The target is 5-carboxymethyl-2-hydroxymuconate isomerase from Pseudomonadota.

Target sequence: MPHCVIECPAELAQAPQIMPLMQAVHQAAVASGLFETPDIKVRVLPSAHYLVGGQPDAFVHVTTHILAGRSEQQKKQLADAVARAACAQLPQVAMITSEVRDIQREAYSNRRQAMAG

Starting nanobody: QVQLVESGGGLVQAGGSLRLSCAASGSTSSLDTAGWYRQAPGKERELVAAIDLASGSTYYADSVKGRFTISRDNAKNTVYLQMNSLKPEDTAVYYCAALDLPRLRNYWGQGTQVTVSS

The predicted pose of the binder on its target:
Amino acid sequence: MPHCVIECPAELAQAPQIMPLMQAVHQAAVASGLFETPDIKVRVLPSAHYLVGGQPDAFVHVTTHILAGRSEQQKKQLADAVARAACAQLPQVAMITSEVRDIQREAYSNRRQAMAG
Amino acid sequence: QVQLVESGGGLVQAGGSLRLSCAASGSTSSLDTAGWYRQAPGKERELVAAIDLASGSTYYADSVKGRFTISRDNAKNTVYLQMNSLKPEDTAVYYCAALDLPRLRNYWGQGTQVTVSS
């Protein structure tokens, strides 16, 4: 059920690096073994304005939203795997970060639940 | 400043082949990835293939895997797209693009038309 949201400069989002980056994040989520492949969603949220250390330098931050219930070790391993995948794709970007956030199950819905009779 | 110039487009019959070239000039030393995009009339531009200019690692869209090959000649500052087994749905304007990552600046060519007749 993961939503992998990649935040980066708009310039990077419009560049040839972006599709390989998205595919690498997707594959890191697949390789974790935590999800069914069709459920993995990856998208880019471009930033038009940004500062890193006070300068308009490149960054990538990936937030992976998952349904609650995984251990802290599982979440840390997923965050590390996603960060490593991004680093491998973008060796010249120093500021690469990754985190995993829990979605509250009791406040979550999807098409199947909404359409259930 | 970087300029990208595409060449090699044209009219070809289905099943045929074309090779596109993208020549880069100007301050090219900080370009690290180049790619080919295409845009058919009324459709959004899509990335077709990309290549890391240092390592040679490649990416392909699913619609072209096995038919198209991206390559580079760093000595000539040129990137190629070999297009084989062309289909009418490959008809589009093809654009070369690159990012100067240290400057966070995108460069685009003016495009070259590829038309595949049935």

Every structure and outcome here is a computed prediction, and no affinity has been measured.

Let's begin with phenylalanine in place of the binder's Leu104, numbering straight along each chain rather than by an antibody scheme. This CDR3 leucine rests against the target's Pro9, Glu11, Tyr50, Asp57 and Ala58. Once the change is made, the binder is predicted to hold the target far more loosely. No reliable pose emerges, so we can only infer that a rigid ring is too bulky here.

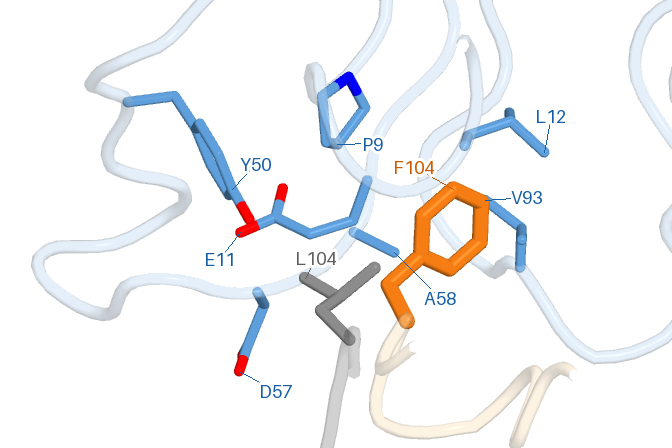
Phenylalanine in place of Leu104 near the target's Pro9, Glu11, Tyr50 and Ala58, with the old side chain gray, the new one orange and target residues blue. Only one of the repeated predictions is pictured each time, with dashes for its possible hydrogen bonds; the text goes by what most predictions agree on, which may be fewer bonds.

Now take isoleucine in place of Ala97 and phenylalanine in place of Leu101, both in CDR3. The alanine only grazes the target's Pro16, and the leucine leans on its Val93. This mutant gives a large loss of predicted affinity. It has no convincing pose, so the contacts cannot tell us whether one change or the combination is responsible.

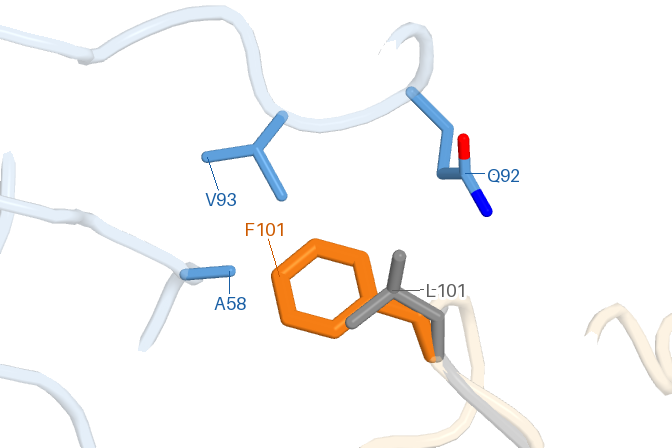
Phenylalanine in place of Leu101, overlaid on the baseline pose beside the target's Ala58, Gln92 and Val93.

Next come glycine in place of Asp32, in CDR1, and isoleucine in place of Leu99, in CDR3. The aspartate hydrogen-bonds to the target's Gln17, while the leucine covers its Leu12, Ala15 and Gln17. The computed verdict is strongly destabilizing for binding. Again the binder cannot be placed with confidence. Both changes disturb partners of Gln17, which may be too much at once.

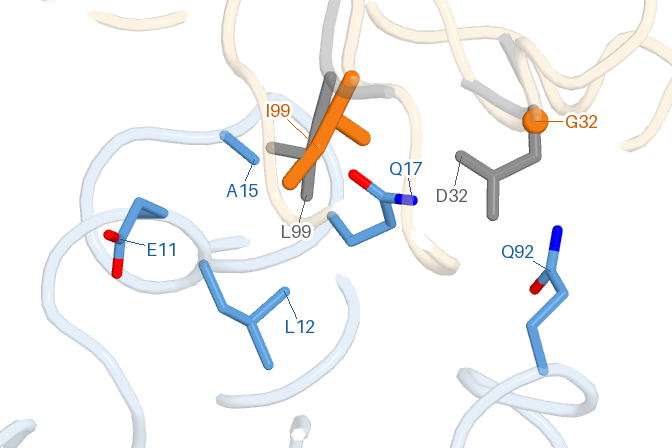
Glycine in place of Asp32 and isoleucine in place of Leu99, near the target's Leu12, Ala15 and Gln17.

Consider isoleucine in place of Leu101, which touches the target's Val93, and serine in place of Asn106, a CDR3 residue that hydrogen-bonds to the backbone of the target's Glu11. The predicted effect is that binding gets neither stronger nor weaker. The pose shifts: Ile101 now meets the target's Leu12, Gln17 and Gln92, Ser106 finds no lasting partner, and the hydrogen bonds to Gln17 rearrange. Gains and losses may simply cancel, and we keep the starting baseline.

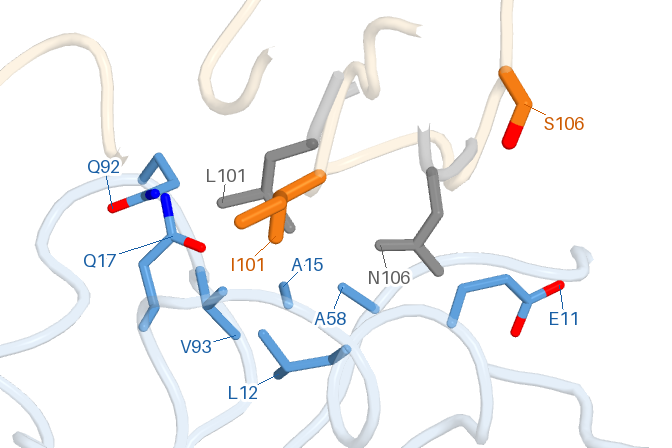
Isoleucine in place of Leu101 and serine in place of Asn106, with the target's Glu11, Leu12, Gln17 and Gln92.

Here we put phenylalanine in place of both Leu99 and Leu101. The first leucine lies on the target's Leu12, Ala15 and Gln17, the second on its Val93. Compared with the baseline, the binder shows a large gain in predicted affinity. Phe99 adds the target's Glu11 to its contacts, Phe101 adds Ala58 and Gln92, and the binder's Thr33 picks up a hydrogen bond to Gln17. The broader rings probably bury more surface. We can't divide the credit, and Phe101 did fare badly alongside Ile97. This pair becomes our baseline.

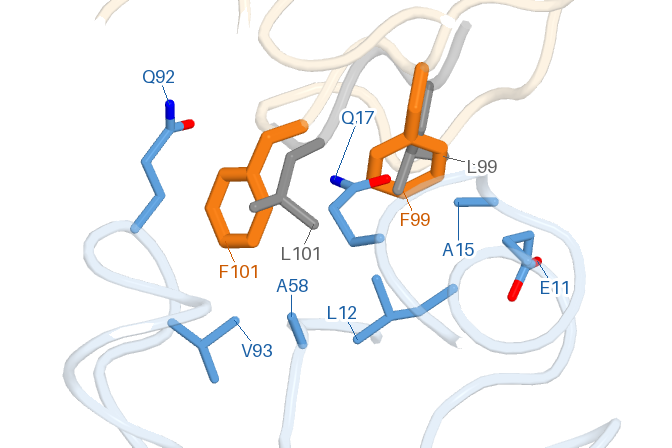
Phenylalanine in place of Leu99 and Leu101, with the target's Glu11, Leu12, Ala58, Gln92 and Val93.

Over in CDR2, we have serine in place of Tyr59, whose ring sits against Met19 and Pro20 on a target helix. This mutant's modelled binding is on par with that of the baseline. Serine keeps both contacts, and the backbone of the binder's Tyr60 gains a hydrogen bond to the target's Gln23. The ring seems dispensable, but with no clear gain, tyrosine stays.

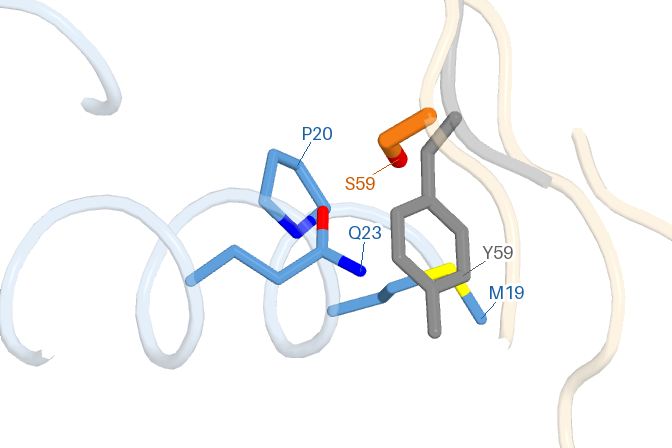
Serine in place of Tyr59, beside the target's Met19, Pro20 and Gln23.

Staying in CDR2, try threonine in place of Ala50, which touches the target's Pro16, and leucine in place of Tyr59, which touches its Met19 and Pro20. With these adopted, the binder is expected to bind more loosely. Thr50 extends to the target's Pro20 and Leu59 to its Gln23. In the framework, though, Tyr37 loses its hydrogen bond to the target's Gln14 backbone, and Leu47 leaves Pro16. The branched side chains may nudge the helix off its seat.

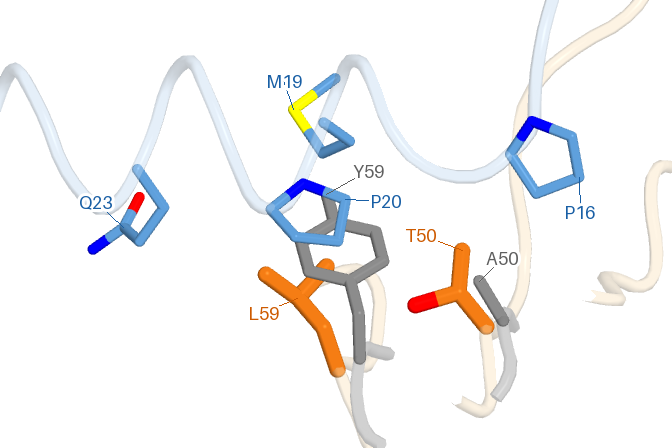
Threonine in place of Ala50 and leucine in place of Tyr59, with the target's Pro16, Met19, Pro20 and Gln23.

The next mutant has alanine in place of Gly35, a CDR1 residue that just brushes the target's Pro16, and lysine in place of Tyr59, on the target's Met19 and Pro20. Predicted affinity falls sharply. There is no trustworthy pose to inspect. An extra methyl could crowd the proline, or a charge could be unwelcome beside nonpolar residues.

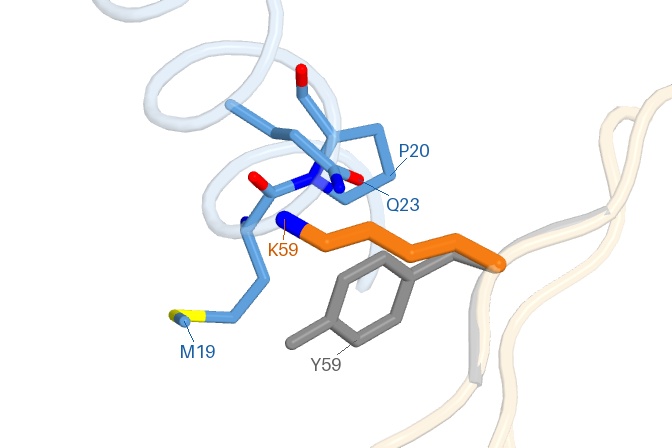
Lysine in place of Tyr59, overlaid on the baseline pose near the target's Met19, Pro20 and Gln23.

What about leucine in place of Pro102? This CDR3 proline makes only glancing contact with the target's Gln92. The computed verdict is neutral for binding. Leucine makes no persistent contact with the target, which suggests a position at the rim of the interface. The baseline keeps its proline.

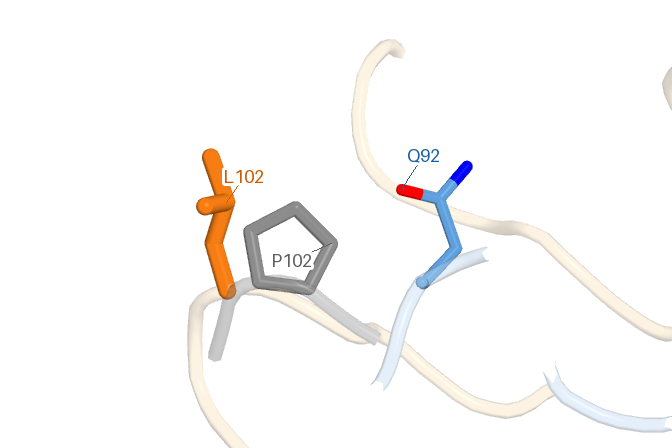
Leucine in place of Pro102, near the target's Gln92.

Now we combine isoleucine in place of Ala97 with isoleucine in place of Leu104. The alanine scarcely reaches the target's Pro16, and in this baseline the leucine rests on its Ala58. The predicted effect is that binding gets stronger. Ile97 settles against Pro16, and Ile104 meets the target's Pro9, Asp57 and Ala58. The binder's Asn106 adds hydrogen bonds to Glu11, although Asp32 loses its bond to Gln17. Snugger nonpolar packing is a plausible reason, with neither change isolated. Since Ile97 belonged to an earlier losing pair, its neighbors probably matter. Both isoleucines are carried forward.

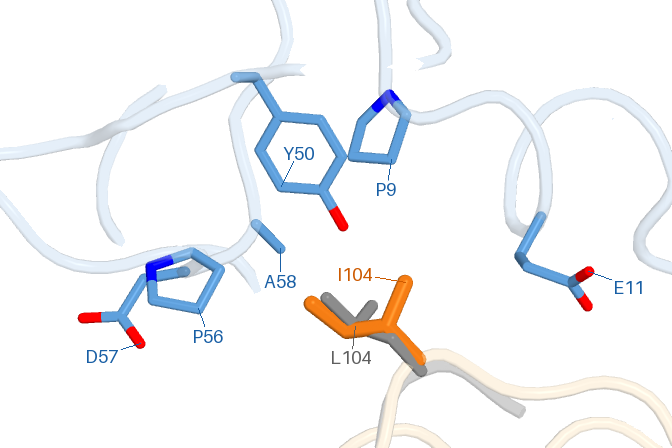
Isoleucine in place of Leu104, with the target's Pro9, Asp57 and Ala58.

Then there is methionine in place of Ala34, in CDR1, with leucine in place of Phe101. The alanine skims the target's Pro16, and the ring spans its Ala58, Gln92 and Val93. Relative to the baseline, this binder shows a loss of predicted affinity. Met34 still only skims Pro16, while Leu101 no longer reaches Ala58. That hints that the ring's reach is useful, though the methionine may share the blame.

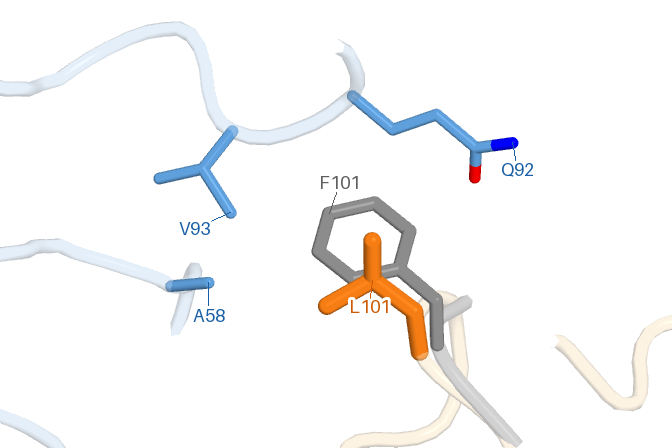
Leucine in place of Phe101, beside the target's Ala58, Gln92 and Val93.

Let's look at tryptophan in place of Gly35 and isoleucine in place of Ala50. Both old residues face the target's Pro16, the glycine faintly and the alanine in direct contact. Here the modelled binding is far weaker than the baseline's. No dependable pose is found. Presumably the added bulk fills the space that the proline needs.

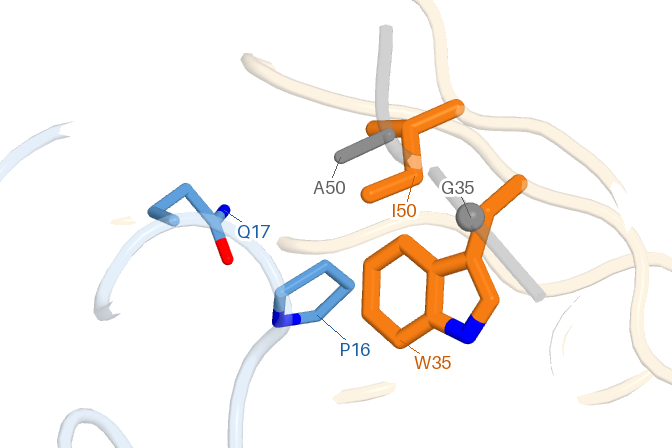
Tryptophan in place of Gly35 and isoleucine in place of Ala50, near the target's Pro16 and Gln17.

Another mutant carries leucine in place of Gly35 and tyrosine in place of Ile97. The glycine lies at the edge of contact with the target's Pro16, and the isoleucine presses against it. Once these go in, the binder is predicted to bind far more loosely. The pose is again uncertain. Each mutant so far that enlarges the binder's position 35 has fared badly, suggesting crowding, though each also carries a second change.

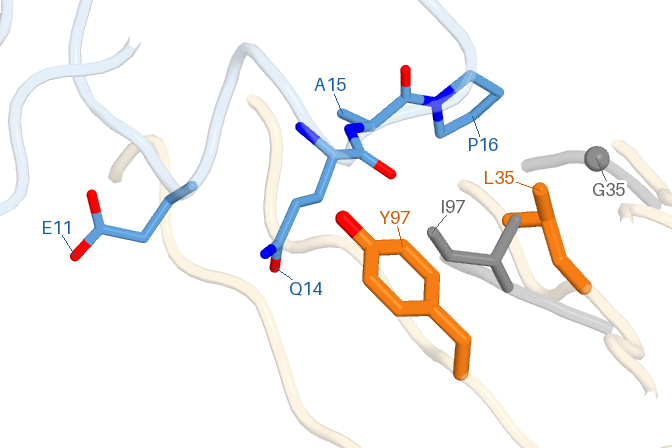
Leucine in place of Gly35 and tyrosine in place of Ile97, with the target's Gln14, Ala15 and Pro16.

Now consider tyrosine in place of Phe99 and valine in place of Asn106. The ring covers the target's Glu11, Leu12, Ala15 and Gln17, while the asparagine hydrogen-bonds to Glu11 and touches Ala15. The result is a steep drop in predicted affinity. Tyr99 keeps the same neighbors, and Val106 touches Glu11 and Ala15 without any hydrogen bond. Losing those bonds may matter, but serine was tolerated here in an earlier, shifted pose, so the tyrosine's hydroxyl could also be costly.

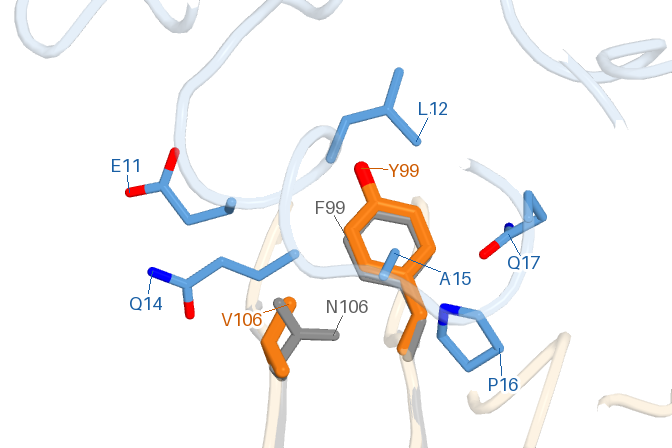
Tyrosine in place of Phe99 and valine in place of Asn106, with the target's Glu11, Leu12, Ala15 and Gln17.

We turn to threonine in place of Ile97, which contacts the target's Pro16, and proline in place of Ile104, which contacts its Pro9, Asp57 and Ala58. The computed verdict is heavily destabilizing for binding. Both new residues keep those contacts, and the binder's Pro102 even gains a backbone hydrogen bond with the target's Ala58. But the binder's Asn106 loses some of its bonds to Glu11, along with its contact with Ala15. Proline may reshape the loop, and threonine offers Pro16 less nonpolar surface.

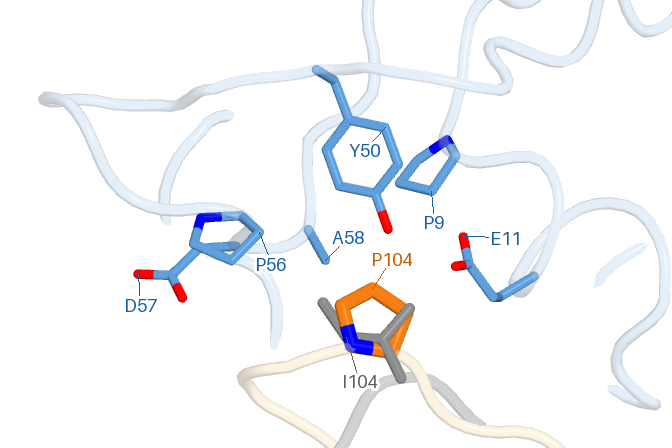
Proline in place of Ile104, near the target's Pro9, Glu11, Asp57 and Ala58.

On this baseline, we revisit serine in place of Tyr59, whose ring now touches the target's Met19, Pro20 and Gln23. The predicted effect is that binding gets stronger. Serine retains Met19 and Pro20, and the binder's Ile104 slips off the target's Pro9. The contacts don't explain the gain, though a small residue may let the helix settle more comfortably. A change that was neutral earlier helps in this setting, and it joins the baseline.

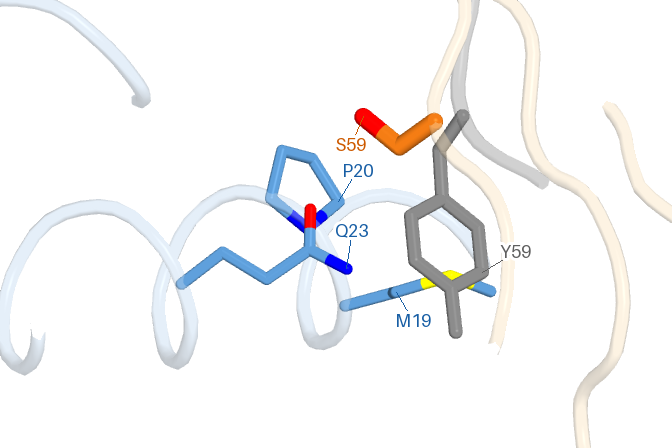
Serine in place of Tyr59, with the target's Met19, Pro20 and Gln23.

Take phenylalanine in place of Ser59, which lies against the target's Met19 and Pro20. Compared with the baseline, the binder shows a loss of predicted affinity. The ring reaches the target's Gln23, but the binder's Thr33 loses its hydrogen bond to Gln17, and Phe99 loses touch with Glu11. Bulk at this edge may shift contacts elsewhere, so serine stays.

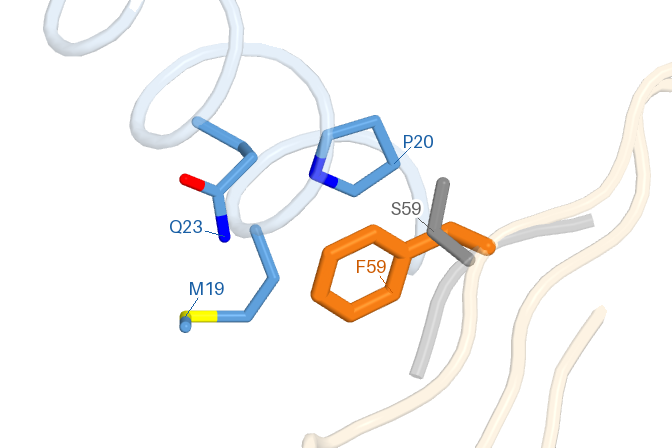
Phenylalanine in place of Ser59, beside the target's Met19, Pro20 and Gln23.

That leaves the best design carrying Ser59, Ile97, Phe99, Phe101 and Ile104. Its interface is modelled with confidence, and it is predicted to bind far more strongly than the starting nanobody.

Final sequence: QVQLVESGGGLVQAGGSLRLSCAASGSTSSLDTAGWYRQAPGKERELVAAIDLASGSTSYADSVKGRFTISRDNAKNTVYLQMNSLKPEDTAVYYCIAFDFPRIRNYWGQGTQVTVSS

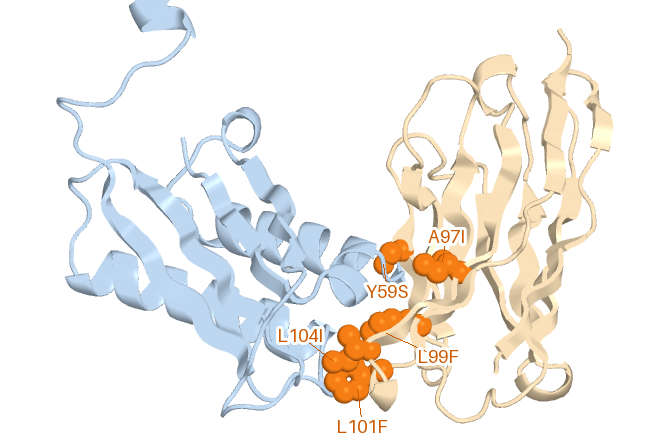
The whole final complex, with the target pale blue, the binder pale orange and side chains that differ from the start as orange spheres.

So what does this target want? The predictions favor a close fit around its Pro16, supplied by the binder's Thr33, Leu47, Ala50 and Ile97, with Gly35 leaving room. In CDR3, they favor phenylalanine at 99 over the target's Glu11, Leu12, Ala15 and Gln17, phenylalanine at 101 against its Ala58, Gln92 and Val93, and isoleucine at 104 beside its Asp57 and Ala58. At the binder's position 59, they favor a small serine facing the target's Met19 and Pro20.

Polar groups complete the modelled interface, with the binder's Asn106 bonded to the target's Glu11, Thr33 to Gln17, Tyr37 to the Gln14 backbone, and the Tyr60 backbone to Gln23.

The predictions argue against a ring at the binder's position 104 and, in the final setting, at 59. More tentatively, because these changes came in pairs, they disfavor added bulk at 35 or 50, tyrosine at 97 or 99, proline at 104 and valine at 106. And they favor judging each change in context, since the same side chain can fare differently as the rest of the binder changes.